# Design review: a minibinder against a GNAT family acetyltransferase

The target was an acetyltransferase (GNAT) family protein from Eubacteriales.

Target sequence: MNIEGNSIKRIDCSEIQNCFSFWDFEKNIEKRKRIEFEVENNIRIMYAYILNKRYIAGMSLRPMDNRTMYLSYLAVNEEYRNQGIGSEMIRYACQTSKNIGFSYLILNVDHDNTRAGSLYKKLGFSEFKNDGKTIVMCKQLD

Starting design: MSEFRRFLRLVLNSPDPREIARRMARFAVGPGGSEAEIDEQTRRILAAARELLREAEDDDDDDDDYENRI

Structure prediction before any mutation:
Amino acid sequence: MNIEGNSIKRIDCSEIQNCFSFWDFEKNIEKRKRIEFEVENNIRIMYAYILNKRYIAGMSLRPMDNRTMYLSYLAVNEEYRNQGIGSEMIRYACQTSKNIGFSYLILNVDHDNTRAGSLYKKLGFSEFKNDGKTIVMCKQLD
Amino acid sequence: MSEFRRFLRLVLNSPDPREIARRMARFAVGPGGSEAEIDEQTRRILAAARELLREAEDDDDDDDDYENRI
Repeated sequence: MNIEGNSIKRIDCSEIQNCFSFWDFEKNIEKRKRIEFEVENNIRIMYAYILNKRYIAGMSLRPMDNRTMYLSYLAVNEEYRNQGIGSEMIRYACQTSKNIGFSYLILNVDHDNTRAGSLYKKLGFSEFKNDGKTIVMCKQLD
Repeated sequence: MSEFRRFLRLVLNSPDPREIARRMARFAVGPGGSEAEIDEQTRRILAAARELLREAEDDDDDDDDYENRI
């Protein structure tokens, strides 16, 4: 396995079409156009994990307030799940958010998605808010 | 999404709406970027944020995906 072929890359809006194996933007045209506008204008930063020229995972970062970055759209192609790619993306998101100047990284997880919740706890996130259906988790980036 | 739209209004109405935009601009332009490039990109980010707020008067936008299929 060639580790040098693996990379997390910031993508531009024209590359979103390469990500339909893990993002559902092909059918939701209005949402896709909004996301593309946000990426084109640097309101949102999107990343893809590329393995052997295939786009196999992605995530989104956007500001939530002057100290807090919001992580969303974290998804891995089904063939590649449970192999540590999610963890690698999250670590990259933490470092990138810190480098941009944010103090916190925040995300949502469904209450019943205990696997993802446990992973975030291992990566240093803690529960910030819980309404019984959705848990908001937060990590301090200092 | 409605919380993000509310955040955009707060930033645009704050005493220094450029701070967040300038951080994002500096990151977008990269380490070799001039202050003039960063200033222009900051203005473009703020203009785009205002456009997003103008396009919708109610909160019928979909939230970002957080299914966390990882």

The 70-residue binder had three helices and an acidic tail. Its F4 and F7 lay along target residues 62–65, helix 2 covered a patch including target I45, I100 and F102, and helix 3 rested against target F37. The tail ran past target R44, R62 and Y73 and ended among target L74, V76 and L119. All structures and binding effects were computed, not measured.

## Helix 2 and outlying positions

The first mutant combined M1V, P17Y and I20S. Of the old residues, only I20 had steady partners, target P63 and N66. Taken together, the substitutions appeared to favor predicted binding and were carried forward. S20 lay against target F102, while binder D16 and E19 reached target N66. Neither V1 nor Y17 made lasting contact, so helix 2 may simply have settled better.

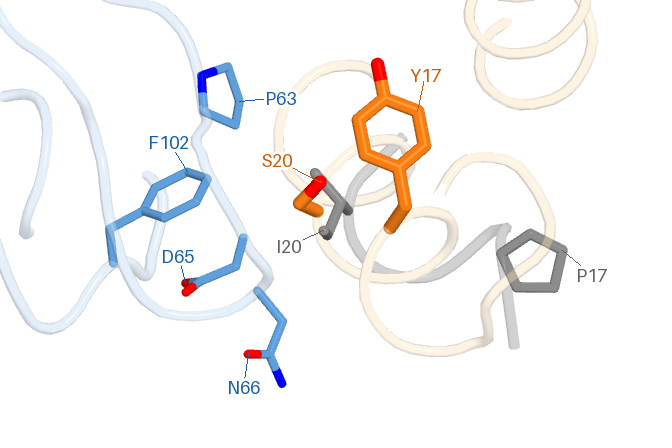
I20S and P17Y near target P63, D65, N66 and F102, with old side chains gray, new ones orange and target residues blue. Throughout, dashed lines are the polar contacts of just the one model drawn; the discussion ignores those that don't recur across predictions.

R5L replaced an arginine near target R34, and Q41D a glutamine that grazed target N41 and N42. With this pair, the modelled interaction was severely undermined. L5 had no stable partner and D41 only brushed target N42, while the distant binder D64 lost its hydrogen bond to target S72. The local contacts did not explain so large a loss.

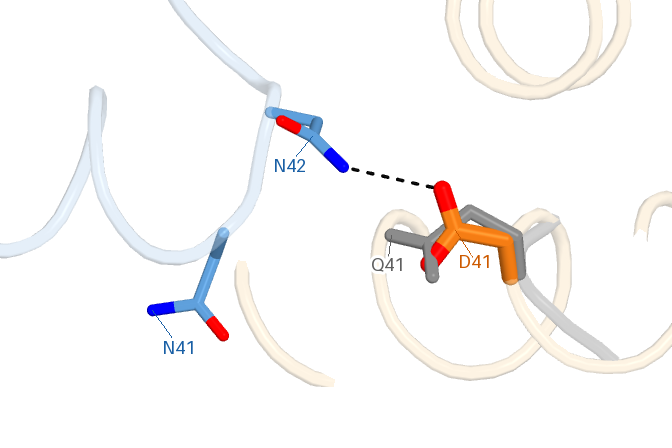
Q41D beside target N41 and N42.

## The tail and the patch around target I100

Next came S14N, at a loop position without steady contact, and I70V, where isoleucine touched target L74, V76, G86 and L119. The pair helped predicted binding and joined the running best. V70 gave up target L119 but kept the others and its backbone hydrogen bond to target N82. Binder D16 gained a backbone hydrogen bond to target N66, which binder Y17 now touched too, so the benefit may have been indirect.

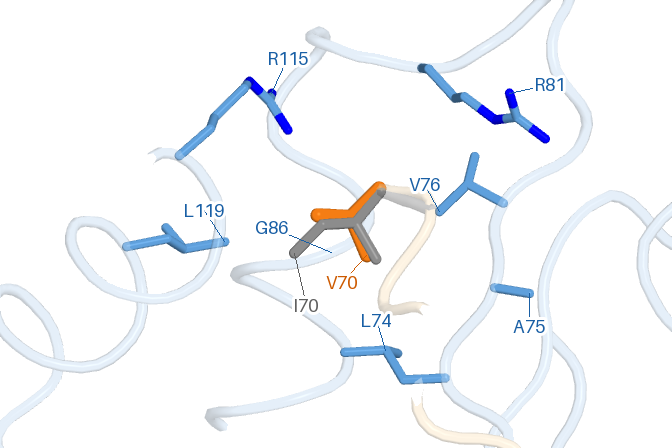
I70V among target L74, V76, G86 and L119.

Y17S removed the ring resting on target N66, and F27D the ring against target R10, I45 and I100. Applied to the running best, they disfavored predicted binding. D27 formed a salt bridge with target R10 but left target I45, and S17 hardly reached target N66. A carboxylate beside nonpolar side chains may have been costly, as may the loss of the tyrosine.

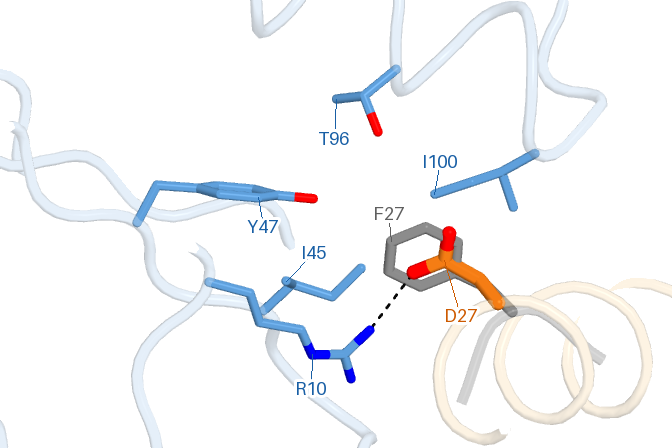
F27D near target R10, I45 and I100.

E57Q changed a residue that skimmed target R34. It came with N68W, where asparagine touched target A116 and hydrogen-bonded to target Y120 and the N108 backbone. As a pair, they appeared to weaken computed binding. Q57 made no steady contact, and W68 lay against target L74, V109 and A116 without those hydrogen bonds. Binder D64 also lost its salt bridges. The added bulk perhaps unsettled the tail's polar contacts.

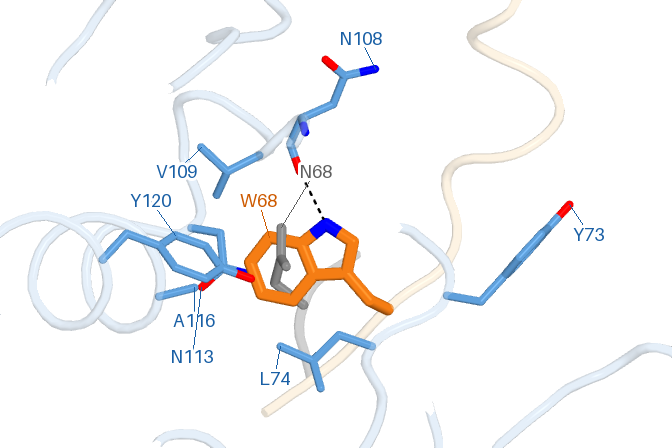
N68W among target L74, N108, V109, A116 and Y120.

F27M and A28Y altered residues at target I45 and N42 respectively, while D64V removed an aspartate that paired with target R44 and R62 and hydrogen-bonded to target S72. Owing to these substitutions, the predicted interaction was much weaker. M27 and Y28 stayed on their patch, each with a backbone hydrogen bond to target R10, but V64 touched only target N108. Losing the acid beside the arginines was a plausible cause, though it was not isolated.

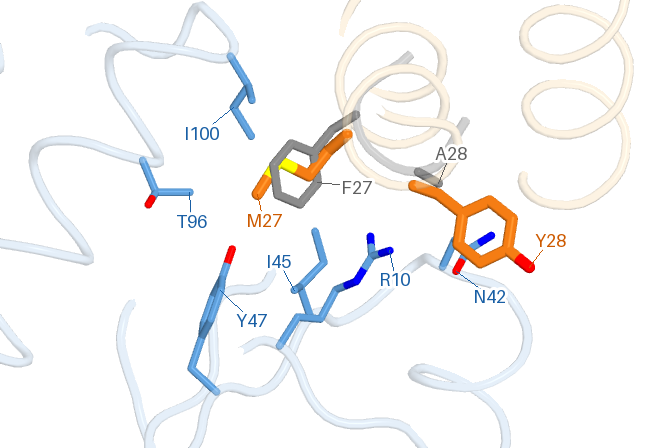
F27M and A28Y near target R10, N42, I45 and I100.

The next mutant carried F7A, E19K and R23L. F7 had covered target P63, M64 and D65, and E19 had grazed target N66. R23 had hydrogen-bonded to the target N66 backbone and leaned on target I100 and G101. The set badly hurt predicted binding. K19 met target N66 and L23 met target G101 and F102, but A7 had no steady partner, and binder F4 left target I43 and R62. Both helices probably lost anchoring.

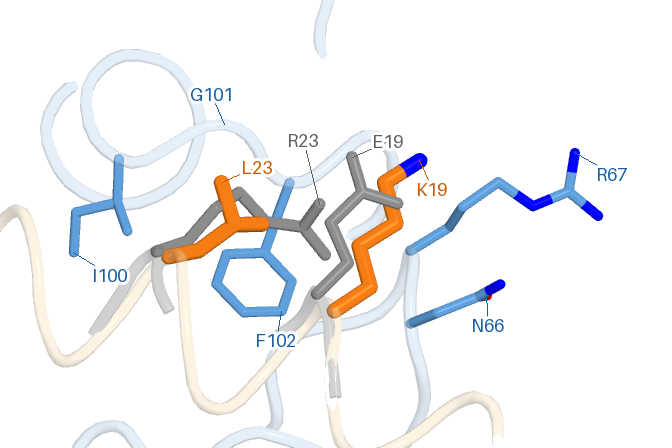
R23L and E19K near target N66, G101 and F102.

F27Y added a hydroxyl to the ring on target R10, I45 and I100, and V70I restored the original residue beside target L74 and V76. On the running best, they were predicted to be about neutral and were not kept. Y27 hydrogen-bonded to target Y47, and I70 reached target L119 and Y120. The extra contacts brought no clear gain, and position 70 seemed to accept either branched side chain.

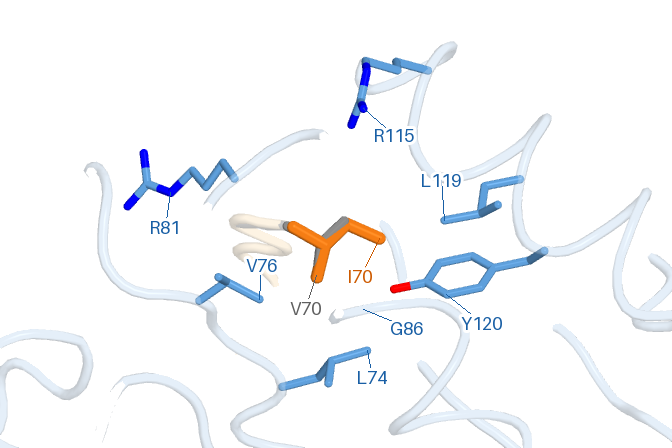
V70I among target L74, V76, L119 and Y120.

## The edge near target N66

L10R changed a residue with no steady partner, and D16E lengthened one whose backbone hydrogen-bonded to target N66. Together they appeared to improve predicted binding, and both were retained. Binder R10 just reached target M64 and D65, while E16 kept the backbone bond. Attraction between the new arginine and target D65 may have helped, although no salt bridge appeared.

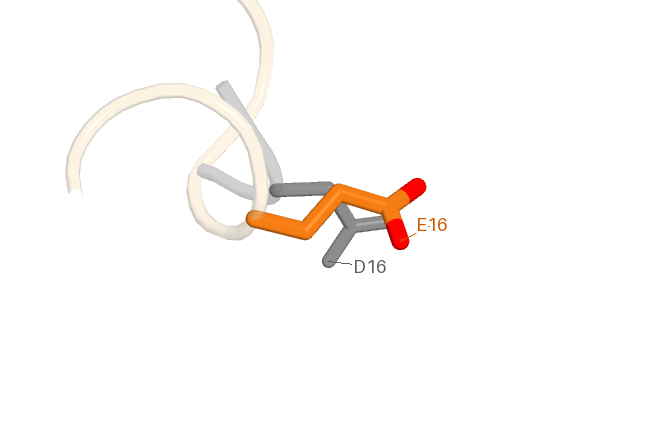
D16E on the binder, with no target residue close enough to be drawn.

## The middle of the tail and the helical face

A56L enlarged a residue without steady contact. Its companion, Y66E, replaced a tyrosine that lay on target N108, V109 and D110 and hydrogen-bonded to target T134. With both in place, the computed interaction was greatly undermined. L56 reached target R34, but E66 abandoned the tyrosine's site for target Y73. An acid was probably ill suited to replace a ring next to the acidic target D110.

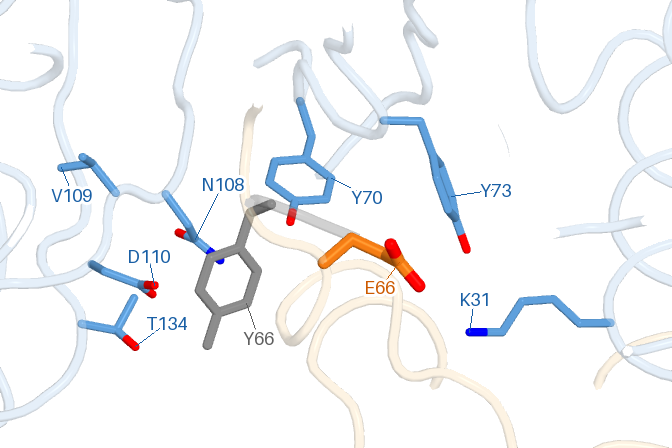
Y66E with target Y73, N108, V109, D110 and T134.

Another mutant paired E19Q, at the fringe of target N66, with F27A, which removed the ring from target R10, I45 and I100. Predicted binding hardly changed, and the running best stood. Q19 remained peripheral, while A27 touched target I100 and made a backbone hydrogen bond to target R10. The ring seemed dispensable, although a new hydrogen bond from binder Y17 to target D65 may have compensated.

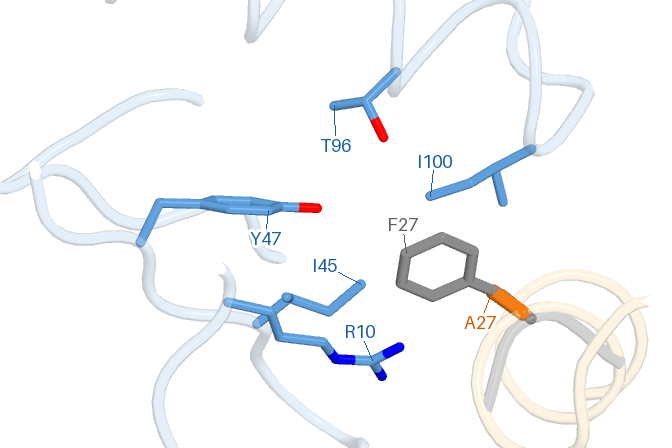
F27A near target R10, I45 and I100.

F4L, R23H and Q41M followed. F4 had rested on target I43, R62 and M64, R23 had bonded to the target N66 backbone, and Q41 had skimmed target N41 and N42. Applied to the running best, they strongly disfavored predicted binding. L4 touched target R34 instead, H23 lay on target I100, G101 and F102 without the hydrogen bond, and M41 stayed marginal. The losses at positions 4 and 23 were both credible causes.

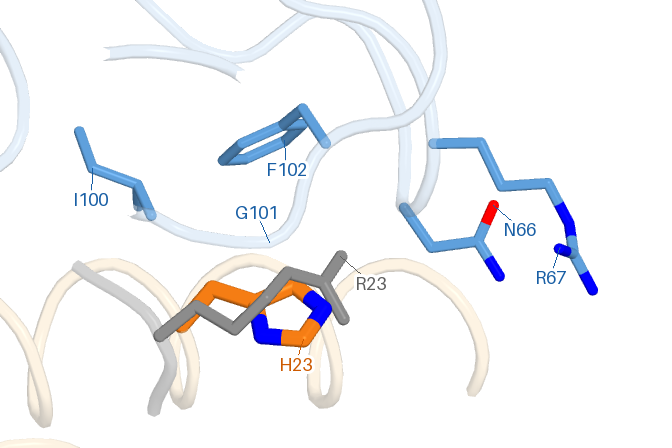
R23H near target N66, I100, G101 and F102.

R23H and Y66E recurred alongside I45S, replacing residues that engaged target N66, T134 and N42 respectively. As a set, they appeared to disfavor predicted binding sharply. S45 gained a hydrogen bond to the target N41 backbone, but H23 kept only target I100. E66 again left the tyrosine's site and lay near the like-charged target D24. The repetition cast suspicion on R23H and Y66E without separating them.

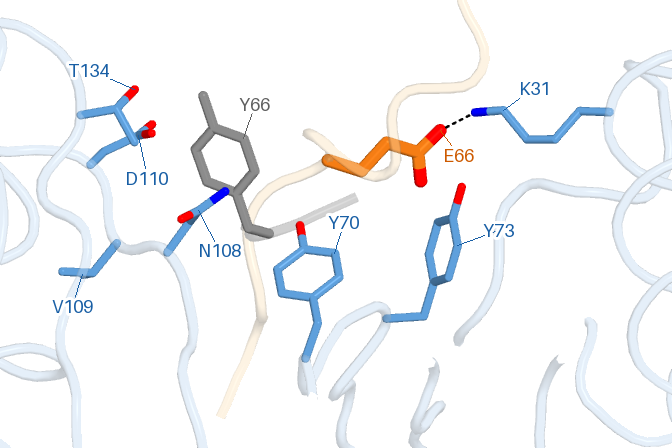
Y66E near target Y73, D110 and T134.

A56L, at a position lacking a steady partner, returned with D61I, where aspartate had lightly touched target N28, K31 and R34. Due to this pair, the modelled interaction was undermined. I61 lay against target R34 and L56 grazed it, while binder N68 lost target A116. Removing an acid near basic residues may have cost some attraction, though A56L could have contributed.

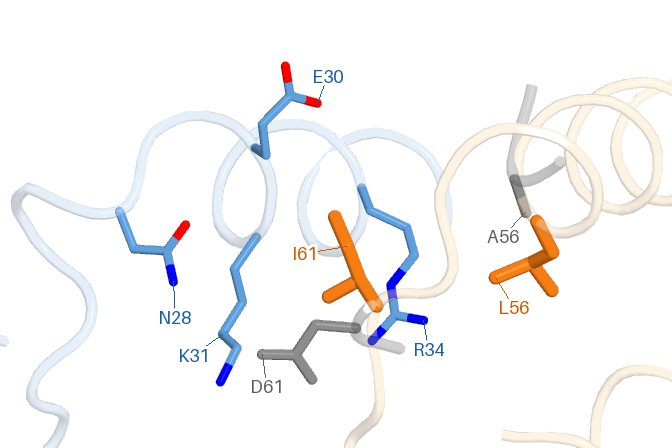
D61I and A56L near target N28, E30, K31 and R34.

Then came F7K, replacing the ring on target P63, M64 and D65, and Q41N, shortening a residue at the margin of target N41 and N42. They hurt predicted binding greatly. K7 found no lasting partner, binder N41 only brushed target N42, and the binder shifted its pose. As in the F7A mutant, binder F4 lost target I43 and R62, suggesting that F7 helped seat helix 1.

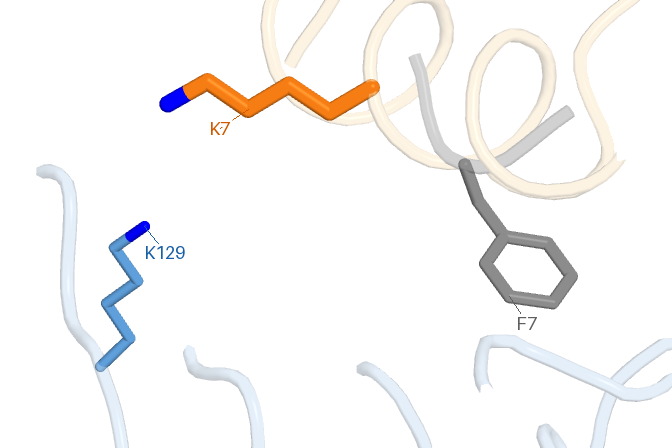
F7K with target K129, the old binder laid onto the new pose.

## Position 20 and the tip of the tail

S20V changed a serine against target N66 and F102. It came with R69F, where arginine hydrogen-bonded to the target F22 backbone but sat near the like-charged target R81. Added to the running best, they were roughly neutral in the prediction and were not adopted. V20 added target P63, and F69 lay on target A75 and R81, keeping its backbone bond to target V76. Relief of repulsion may have offset the lost hydrogen bonding.

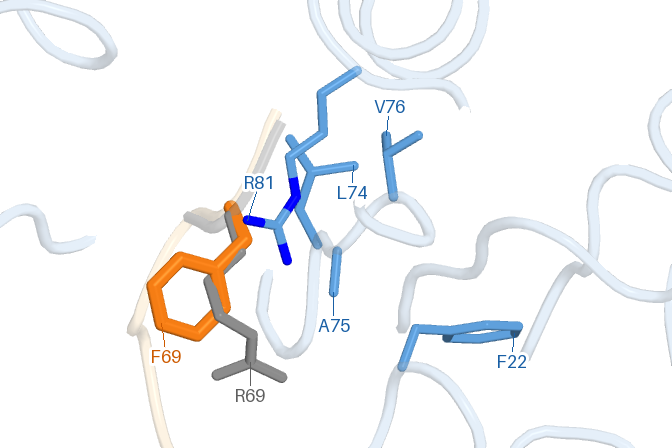
R69F among target F22, A75, V76 and R81.

N68Y, R69W and V70W replaced residues that had hydrogen-bonded to target Y120, V76 and N82 respectively. Taken together, they appeared about neutral for predicted binding, leaving the running best unchanged. The tip rearranged: Y68 moved to target R81, W69 occupied the site lined by target L74, I90, L119 and Y120, and W70 lay on target R115 and A116. New nonpolar packing probably balanced the contacts given up.

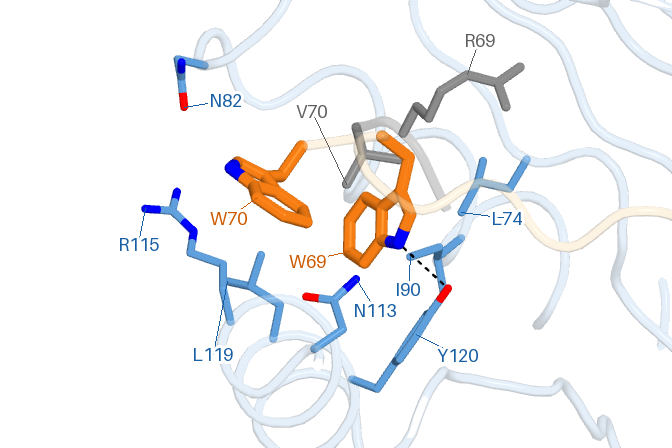
R69W and V70W among target L74, I90, R115, L119 and Y120.

## The whole interface

The best design carried M1V, L10R, S14N, D16E, P17Y, I20S and I70V. It was predicted to bind far better than the start, and its interface was modelled with confidence.

Final sequence: VSEFRRFLRRVLNNPEYRESARRMARFAVGPGGSEAEIDEQTRRILAAARELLREAEDDDDDDDDYENRV

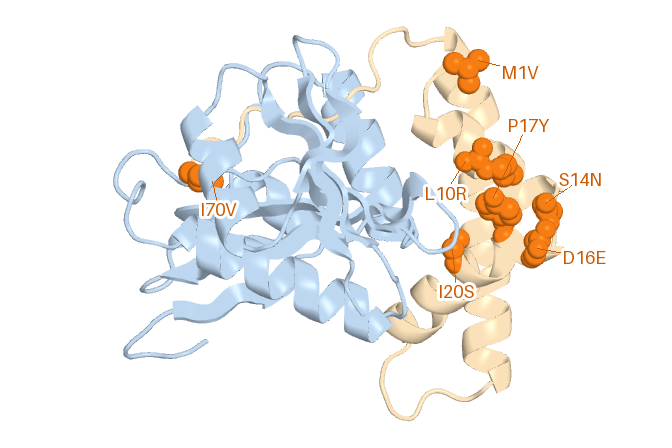
The whole final complex, with the target pale blue, the binder pale orange and side chains that differ from the start as orange spheres.

Every mutant combined substitutions, so preferences at single positions remained inferences. On the helices, the predictions favored phenylalanines at 4 and 7 over target residues 62–65, and an arginine at 23 able to reach the target N66 backbone. Gains came with changes around these anchors, including binder R10, E16, Y17 and S20. Position 27 tolerated tyrosine or alanine.

In the tail, the predictions favored an acid near target R44 and R62, supplied by binder D64 or sometimes D63, and a tyrosine at 66 against target V109 and T134. The tip was best served by a hydrogen-bonding asparagine at 68 and valine or isoleucine at 70, although a rearranged aromatic tip did about as well.

The predictions argued against small or charged residues at 7, shorter side chains at 4 and 23, acids at 27 or 66, and nonpolar replacements for binder D61 or D64. Binder Q41 also merited caution: it scarcely touched the target, yet every mutant that changed it was predicted to bind far worse.